Student: The target is a putative glutathione-dependent formaldehyde-activating enzyme from Vibrio, or possibly one domain of it.

Target sequence: MHSPINIKCLCGLVTLQLTHLPERFSVCHCSSCQTWNGGPTMMAPCGENVVVLGKEHVKEYRSSEWARRAFCKECGSHMYSRFVNTGTFNIPAGHFASFAQMTMETQYFIDRKPGYYSFEDESETLTSEEVFALFTQSS

Starting minibinder: RRRRRRRRLGSRSRRRRRRRRRRRGRRGRRRRRRRRRPRLQPILQAMFKASGLDEKEFRDQMWDLIQLGLELLDQ

Structure prediction before any mutation:
């Protein structure tokens, strides 16, 4: 039995509606994420069943061939990444802070993390080269 | 005048229980990590082959592709 979830941007003009809470999120410490968020990015996969209300207030930035990062153009709240080929969404984990118990699964690009913070959670970490090896190393 | 000393009541039993709990917790975490990473890697390798990007372009987009791969695992 699942409760419906409404996630709103700071000004309330954009709402995301989900029927299922994510269980896990991953972390990116790379410089692009630091620039985008003013800190690491924490993203939870949320699948395709996400309804966006207030689309006229959403601006998308093309972060790659596959992904569009979306934010409210009125208040700047980062709302989701949308994947063009699958129609699925990743949502910043902070939007679920009052709803869900989530697990930090993997920290990517740990060698790019600034020295002024660390997470106490016992999560897997991967360096930039270890991440690259996930894509390139066969076995 | 009591010191923080105690240790007579079932201390052996408590140590064994603590060791059992620690072992179960470690096994649970290992199973979750092993199951997701081995399934994730083939998906990511297919994306790399299909991308057509040179290495520099690809490295700039790896985070987006990891997130997409994780979405595919959860479907």

All structures and binding changes here are computed predictions, unconfirmed by measurement.

What happens to affinity when R36S, Q41V, Q61Y and E71V enter the binder together?

Tutor: Predicted affinity falls sharply, and the variant cannot be placed reliably on the target. It gives up R36's salt bridge to target E105, and the side chains of Q41 and E71, residues that hydrogen-bond to target backbone. No single mutation can be blamed.

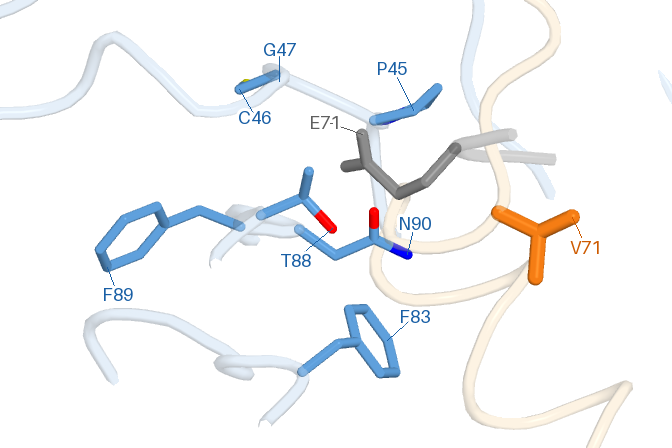
E71V laid onto the earlier pose near target P45, C46, G47 and T88, with the old side chain gray, the new one orange and target residues blue. Here and below, any dashes link polar atoms that lie close in one sampled model; the text counts only contacts that most of the models share.

Student: Should M62W go into the affinity-maturation round?

Tutor: No; it seems to undermine predicted binding severely. M62, in the binder's second helix, nestles among target F109, V131, F132 and F135. Tryptophan yields no dependable pose, probably because its rigid rings cannot fit where flexible methionine does.

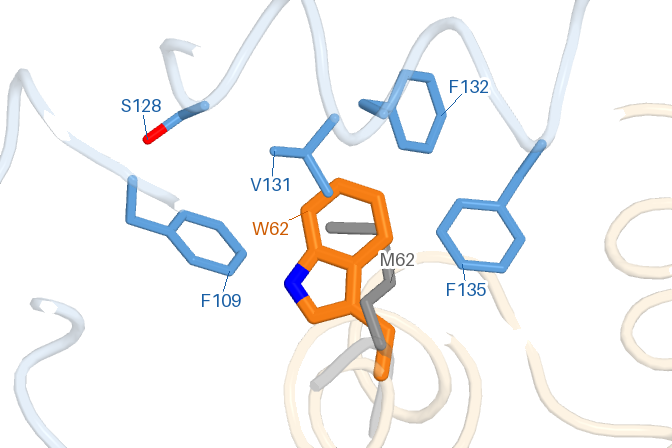
M62W with target F109, V131, F132 and F135.

Student: In which direction does E71A push binding?

Tutor: Steeply downward, in the prediction. Binder E71 rests against target P45, F83 and T88 and hydrogen-bonds to the backbone of C46 and G47. Alanine has neither that reach nor a polar tip, which may explain why no convincing complex emerges.

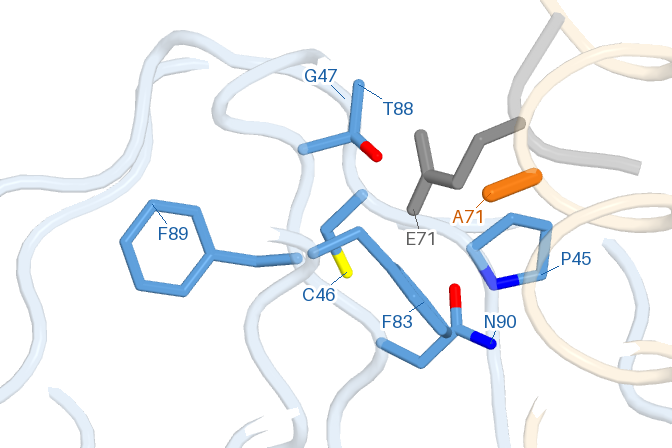
E71A with target P45, C46, G47, F83 and T88.

Student: Tell me plainly whether L68P helps or harms binding.

Tutor: It is predicted to harm it badly, leaving the pose uncertain. Binder L68 lies against target W66, F83 and T86. Proline offers less hydrophobic reach and lacks the backbone NH a helix needs, so it probably distorts the second helix.

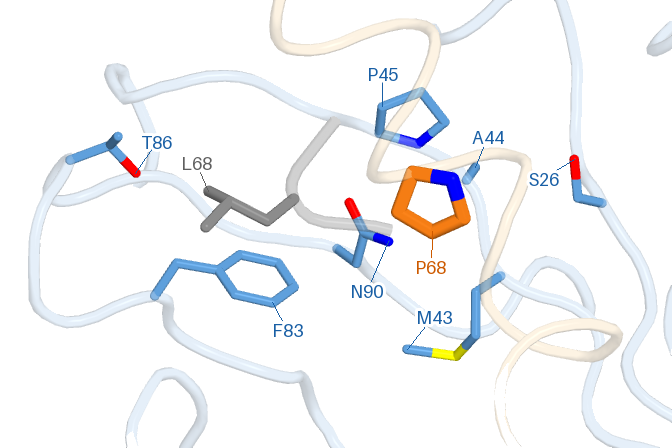
L68P laid onto the earlier pose near target M43, P45, F83 and T86.

Student: What does R59L do to affinity?

Tutor: Computed affinity drops a long way. Binder R59 forms a salt bridge with target E129 and leans on F132, whereas leucine only grazes target R112. Binder M62 and I66 also lose target V131. A new salt bridge from binder D74 to target R24 apparently cannot compensate.

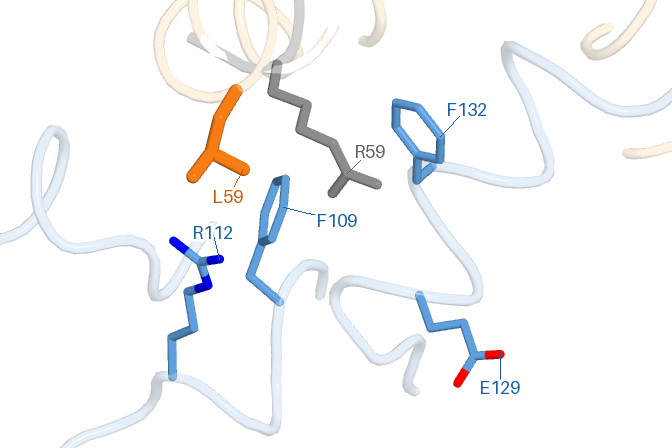
R59L with target F109, R112, E129 and F132.

Student: Should R33K, R36V, S51F and L68M go into the round together?

Tutor: No; predicted binding is far worse, with no trustworthy placement. Binder R33 originally hydrogen-bonds to the backbone of target E122, R36 pairs with target E105, and S51 and L68 both touch target W66. Losing the salt bridge or crowding W66 could each matter, but this variant cannot separate them.

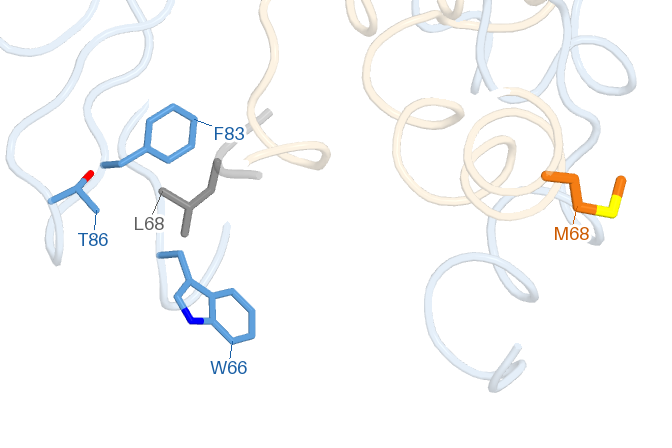
L68M laid onto the earlier pose near target W66, F83 and T86.

Student: Which way does E55Y push binding?

Tutor: Far downward, as modelled. Binder E55 sits against target F132, so an aromatic partner might look suitable, yet the variant finds no settled pose. That lone contact does not explain so large a loss.

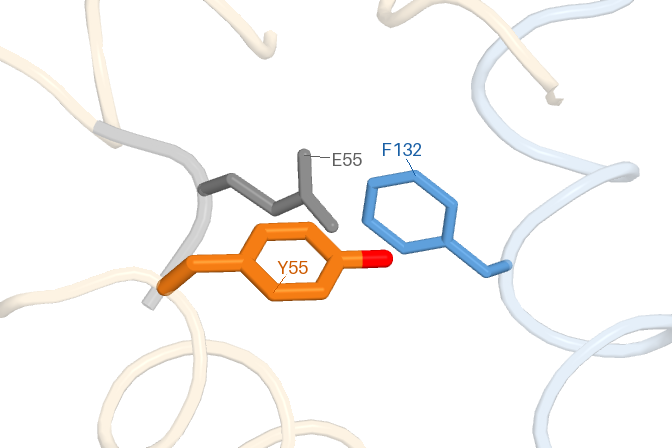
E55Y beside target F132.

Student: Plainly, do R33Y, L68V and E71N together help or harm?

Tutor: They do great harm to predicted binding, and the pose shifts. Binder N71 keeps the backbone bonds to target C46 and G47 and adds hydrogen bonds to F89 and N90. But Y33 only brushes target E105 and E124, V68 leaves target W66 and T86, and binder R36 loses its salt bridge to E105. Local gains need not make a better complex.

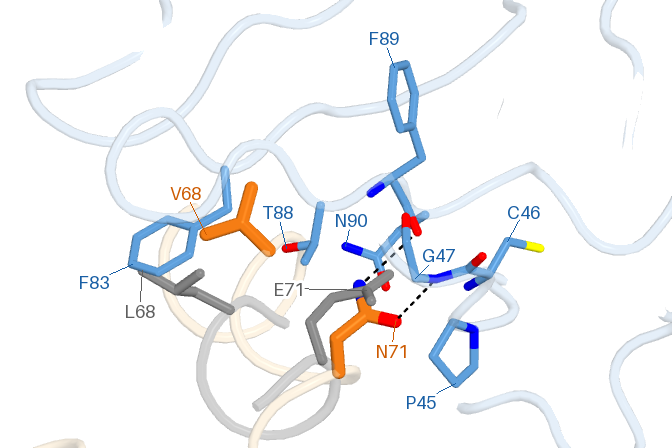
E71N and L68V with target P45, C46, G47, F83, F89 and N90.

Student: What happens to affinity with E71R?

Tutor: It is expected to fall heavily. Arginine touches and hydrogen-bonds to target T88, but loses glutamate's backbone bonds to C46 and G47. Binder Q67 also loses packing against target M43 and N90. The long, positive side chain seems a poor fit for this site.

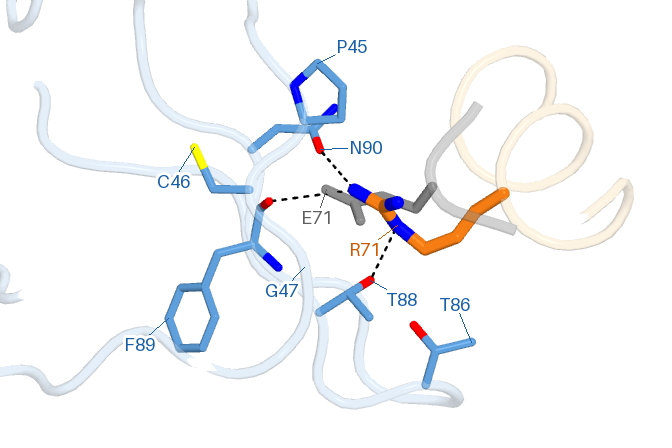
E71R with target P45, C46, G47 and T88.

Student: Do R33W, D64N and L70V belong in the round?

Tutor: No; together they seem to weaken predicted binding greatly, and no reliable pose remains. Binder D64 hydrogen-bonds to target S63 and S64 and forms a salt bridge with R69, which neutral asparagine cannot do. That is one possible cause, but R33's bond to target E122 and L70's faint contacts are also at stake.

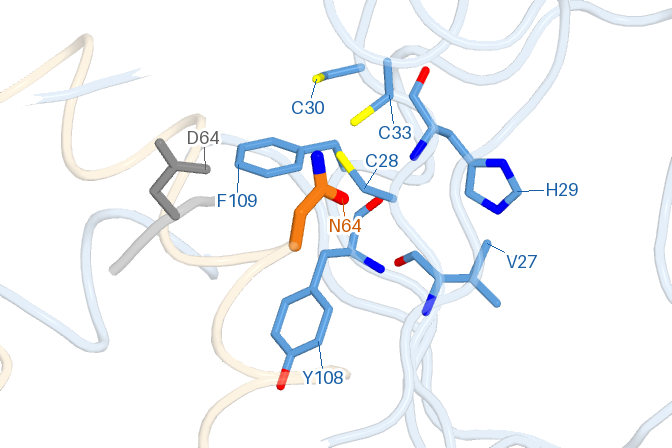
D64N laid onto the earlier pose near target C28, C33, Y108 and F109.

Student: In which direction do R33Y, Q41R and E71N push binding?

Tutor: Upward, by the prediction, so this variant replaces the starting design as the running best. Binder Y33 trades the bond to target E122 for packing against E105 and E124. R41 keeps target L134 and Q137, adds a backbone bond to A133 and reaches S139. N71 bonds to target N90 and the backbone of G47 and F89, plausibly because its amide both donates and accepts hydrogen bonds.

R33Y and E71N fared much worse alongside L68V than they do with Q41R, so their company matters.

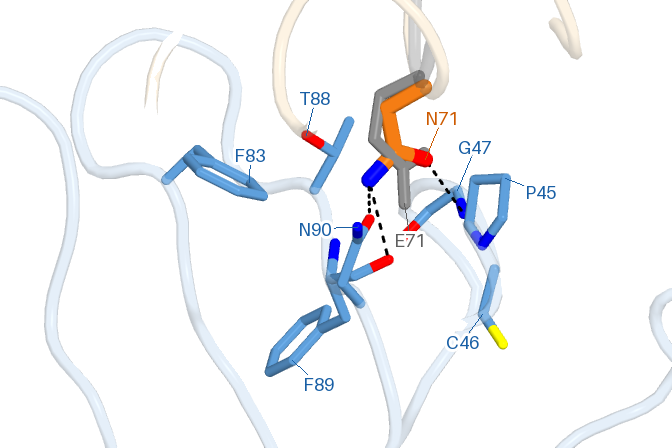
E71N with target P45, G47, T88, F89 and N90.

Student: Tell me plainly whether N71Y helps or harms the running best.

Tutor: It harms predicted binding greatly. Tyrosine hydrogen-bonds to target E48 and touches T86 and T88, but abandons the bonds to G47, F89 and N90. Binder Y33 and R36 also lose packing against target E105. As with arginine, a big side chain seems unable to make the backbone bonds here.

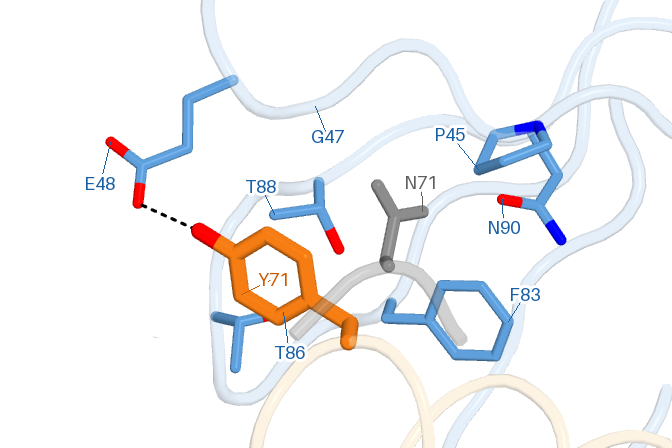
N71Y with target G47, E48, T86, T88 and N90.

Student: How does affinity respond to Q45I, F58L and R59N?

Tutor: The predicted fall is large. Binder I45 still touches target F135 but loses the backbone bond to Q137, and L58 keeps target F132 but not F135. N59 exchanges target E129 and F132 for a contact with C30. The lost salt bridge echoes R59L, though it is not isolated here.

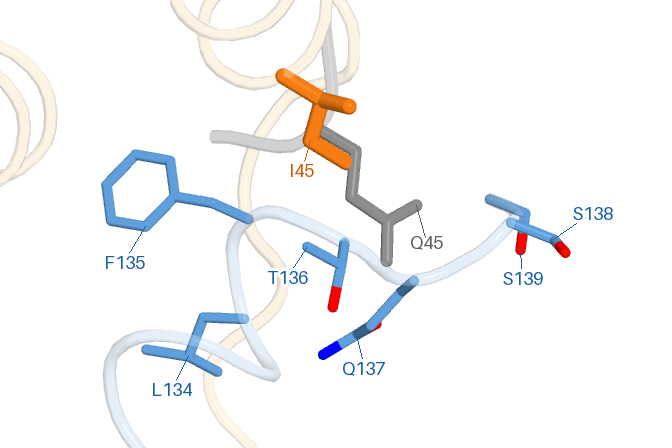
Q45I with target L134, F135, T136 and Q137.

Student: Should Q61N go into the round?

Tutor: Yes; it seems to boost predicted binding, and this variant becomes the running best. Binder Q61 touches target S64 and W66, while the shorter asparagine keeps only W66. It may sit more comfortably there, but the contacts do not explain the gain.

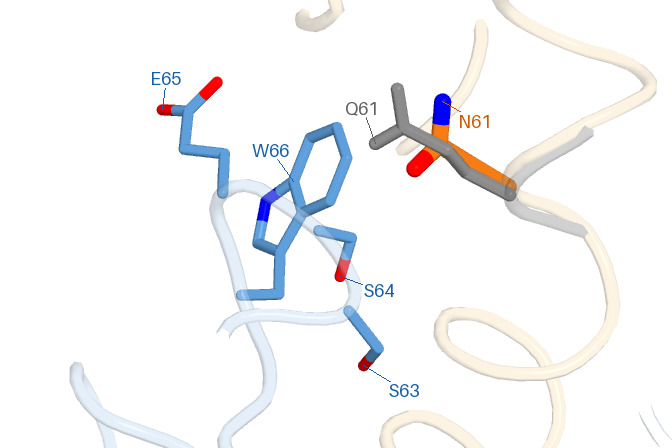
Q61N with target S64 and W66.

Student: Which way do the binder mutations R24S, R32Y, F58L and L68V push binding?

Tutor: Upward in the model, and all are carried into the running best. Binder S24 and Y32 make no lasting target contact. L58 retains target F132 and F135, V68 keeps only target F83, and binder Q45 gains a backbone bond to target L134. F58L and L68V each appeared in much poorer variants, so they seem tolerated in this setting, but no one mutation earns the credit.

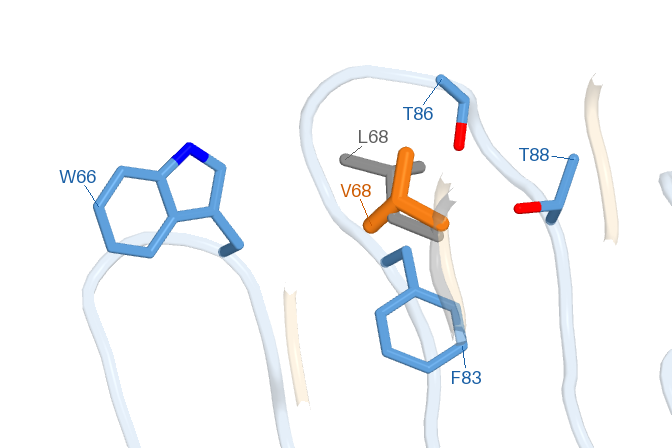
L68V with target W66, F83, T86 and T88.

Student: Plainly, do R30S, L44H, R59D and L70M help or harm?

Tutor: They harm modelled binding severely, and the pose becomes unreliable. Binder R30 has no steady contact, and L70 touches target P45. L44H puts a polar ring where leucine meets target L134 and F135, while R59D sets a negative charge where arginine pairs with target E129. Either could plausibly contribute.

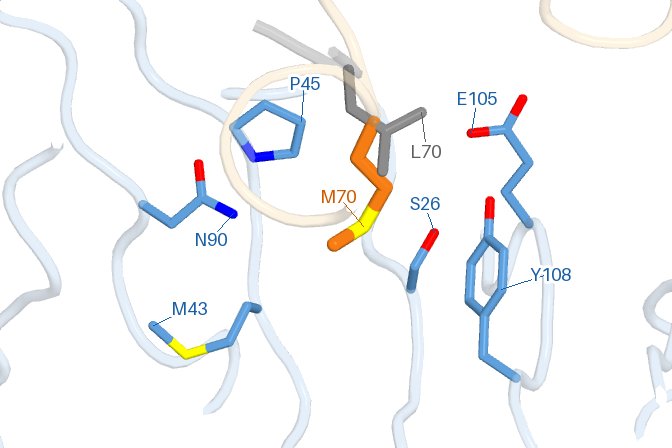
L70M laid onto the earlier pose near target S26, M43, P45 and Y108.

Student: What happens to affinity when L58Y, M62D and L72E are introduced?

Tutor: Predicted affinity falls steeply, with no credible placement. M62D would bury a charge among target F109, V131, F132 and F135, which is usually costly. But L58Y also adds bulk beside F132 and F135, and L72E alters a faint contact with target T86, so the cause remains an inference.

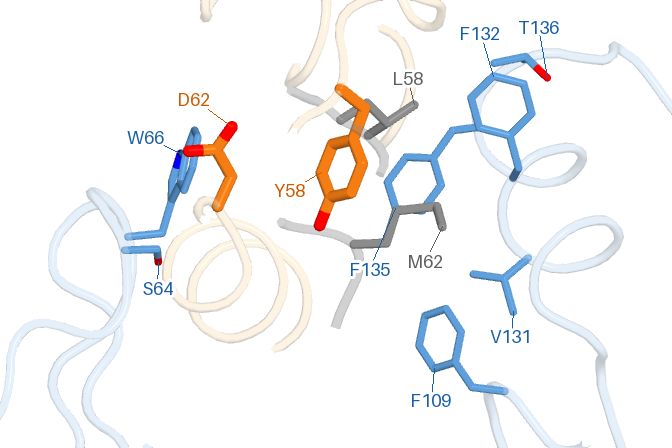
M62D and L58Y laid onto the earlier pose near target F109, V131, F132 and F135.

Student: Which design comes out best overall?

Tutor: The one carrying R24S, R32Y, R33Y, Q41R, F58L, Q61N, L68V and E71N. Its predicted binding is far better than the starting design's, and its interface is modelled with confidence.

Final minibinder: RRRRRRRRLGSRSRRRRRRRRRRSGRRGRRRYYRRRRPRLRPILQAMFKASGLDEKELRDNMWDLIQVGLNLLDQ

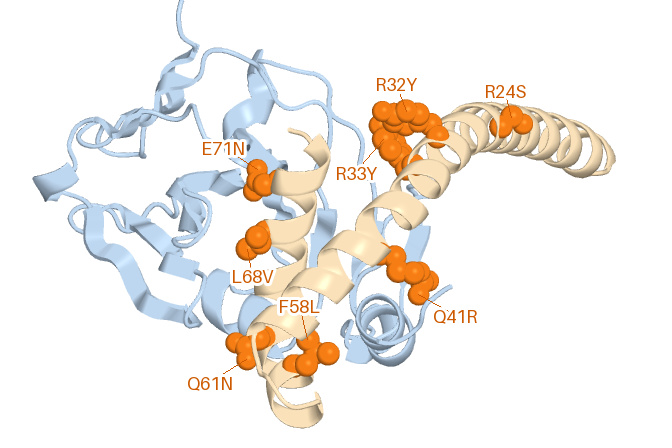
The final complex, with the target pale blue, the binder pale orange and side chains that differ from the start as orange spheres.

Student: So what does this target want from a binder?

Tutor: The predictions favor a hydrophobic face against the target helix bearing V131, F132, L134 and F135, supplied by binder L44, F48, L58, M62, L65 and I66. Position 62 appears to suit flexible methionine. Binder W63 fills a neighboring site that includes target C28, M43 and Y108, though it is never varied.

Around that core, they favor matched polar partners. Binder R59, R36 and R37 pair with target E129, E105 and E124, respectively. Binder R41 and Q45 bond to target backbone around Q137, and D64 to target S63 and S64. Position 71 does best with a modest polar side chain that reaches the backbone near target G47, as asparagine does. Asparagine is also preferred to glutamine at 61, beside target W66.

They argue against tryptophan and probably a charge at 62, proline at 68, tyrosine at 55, replacing the arginine at 59, and tiny or bulky residues at 71. Mutations that arrive in a group are best kept together, since the same substitution can fare differently with other partners.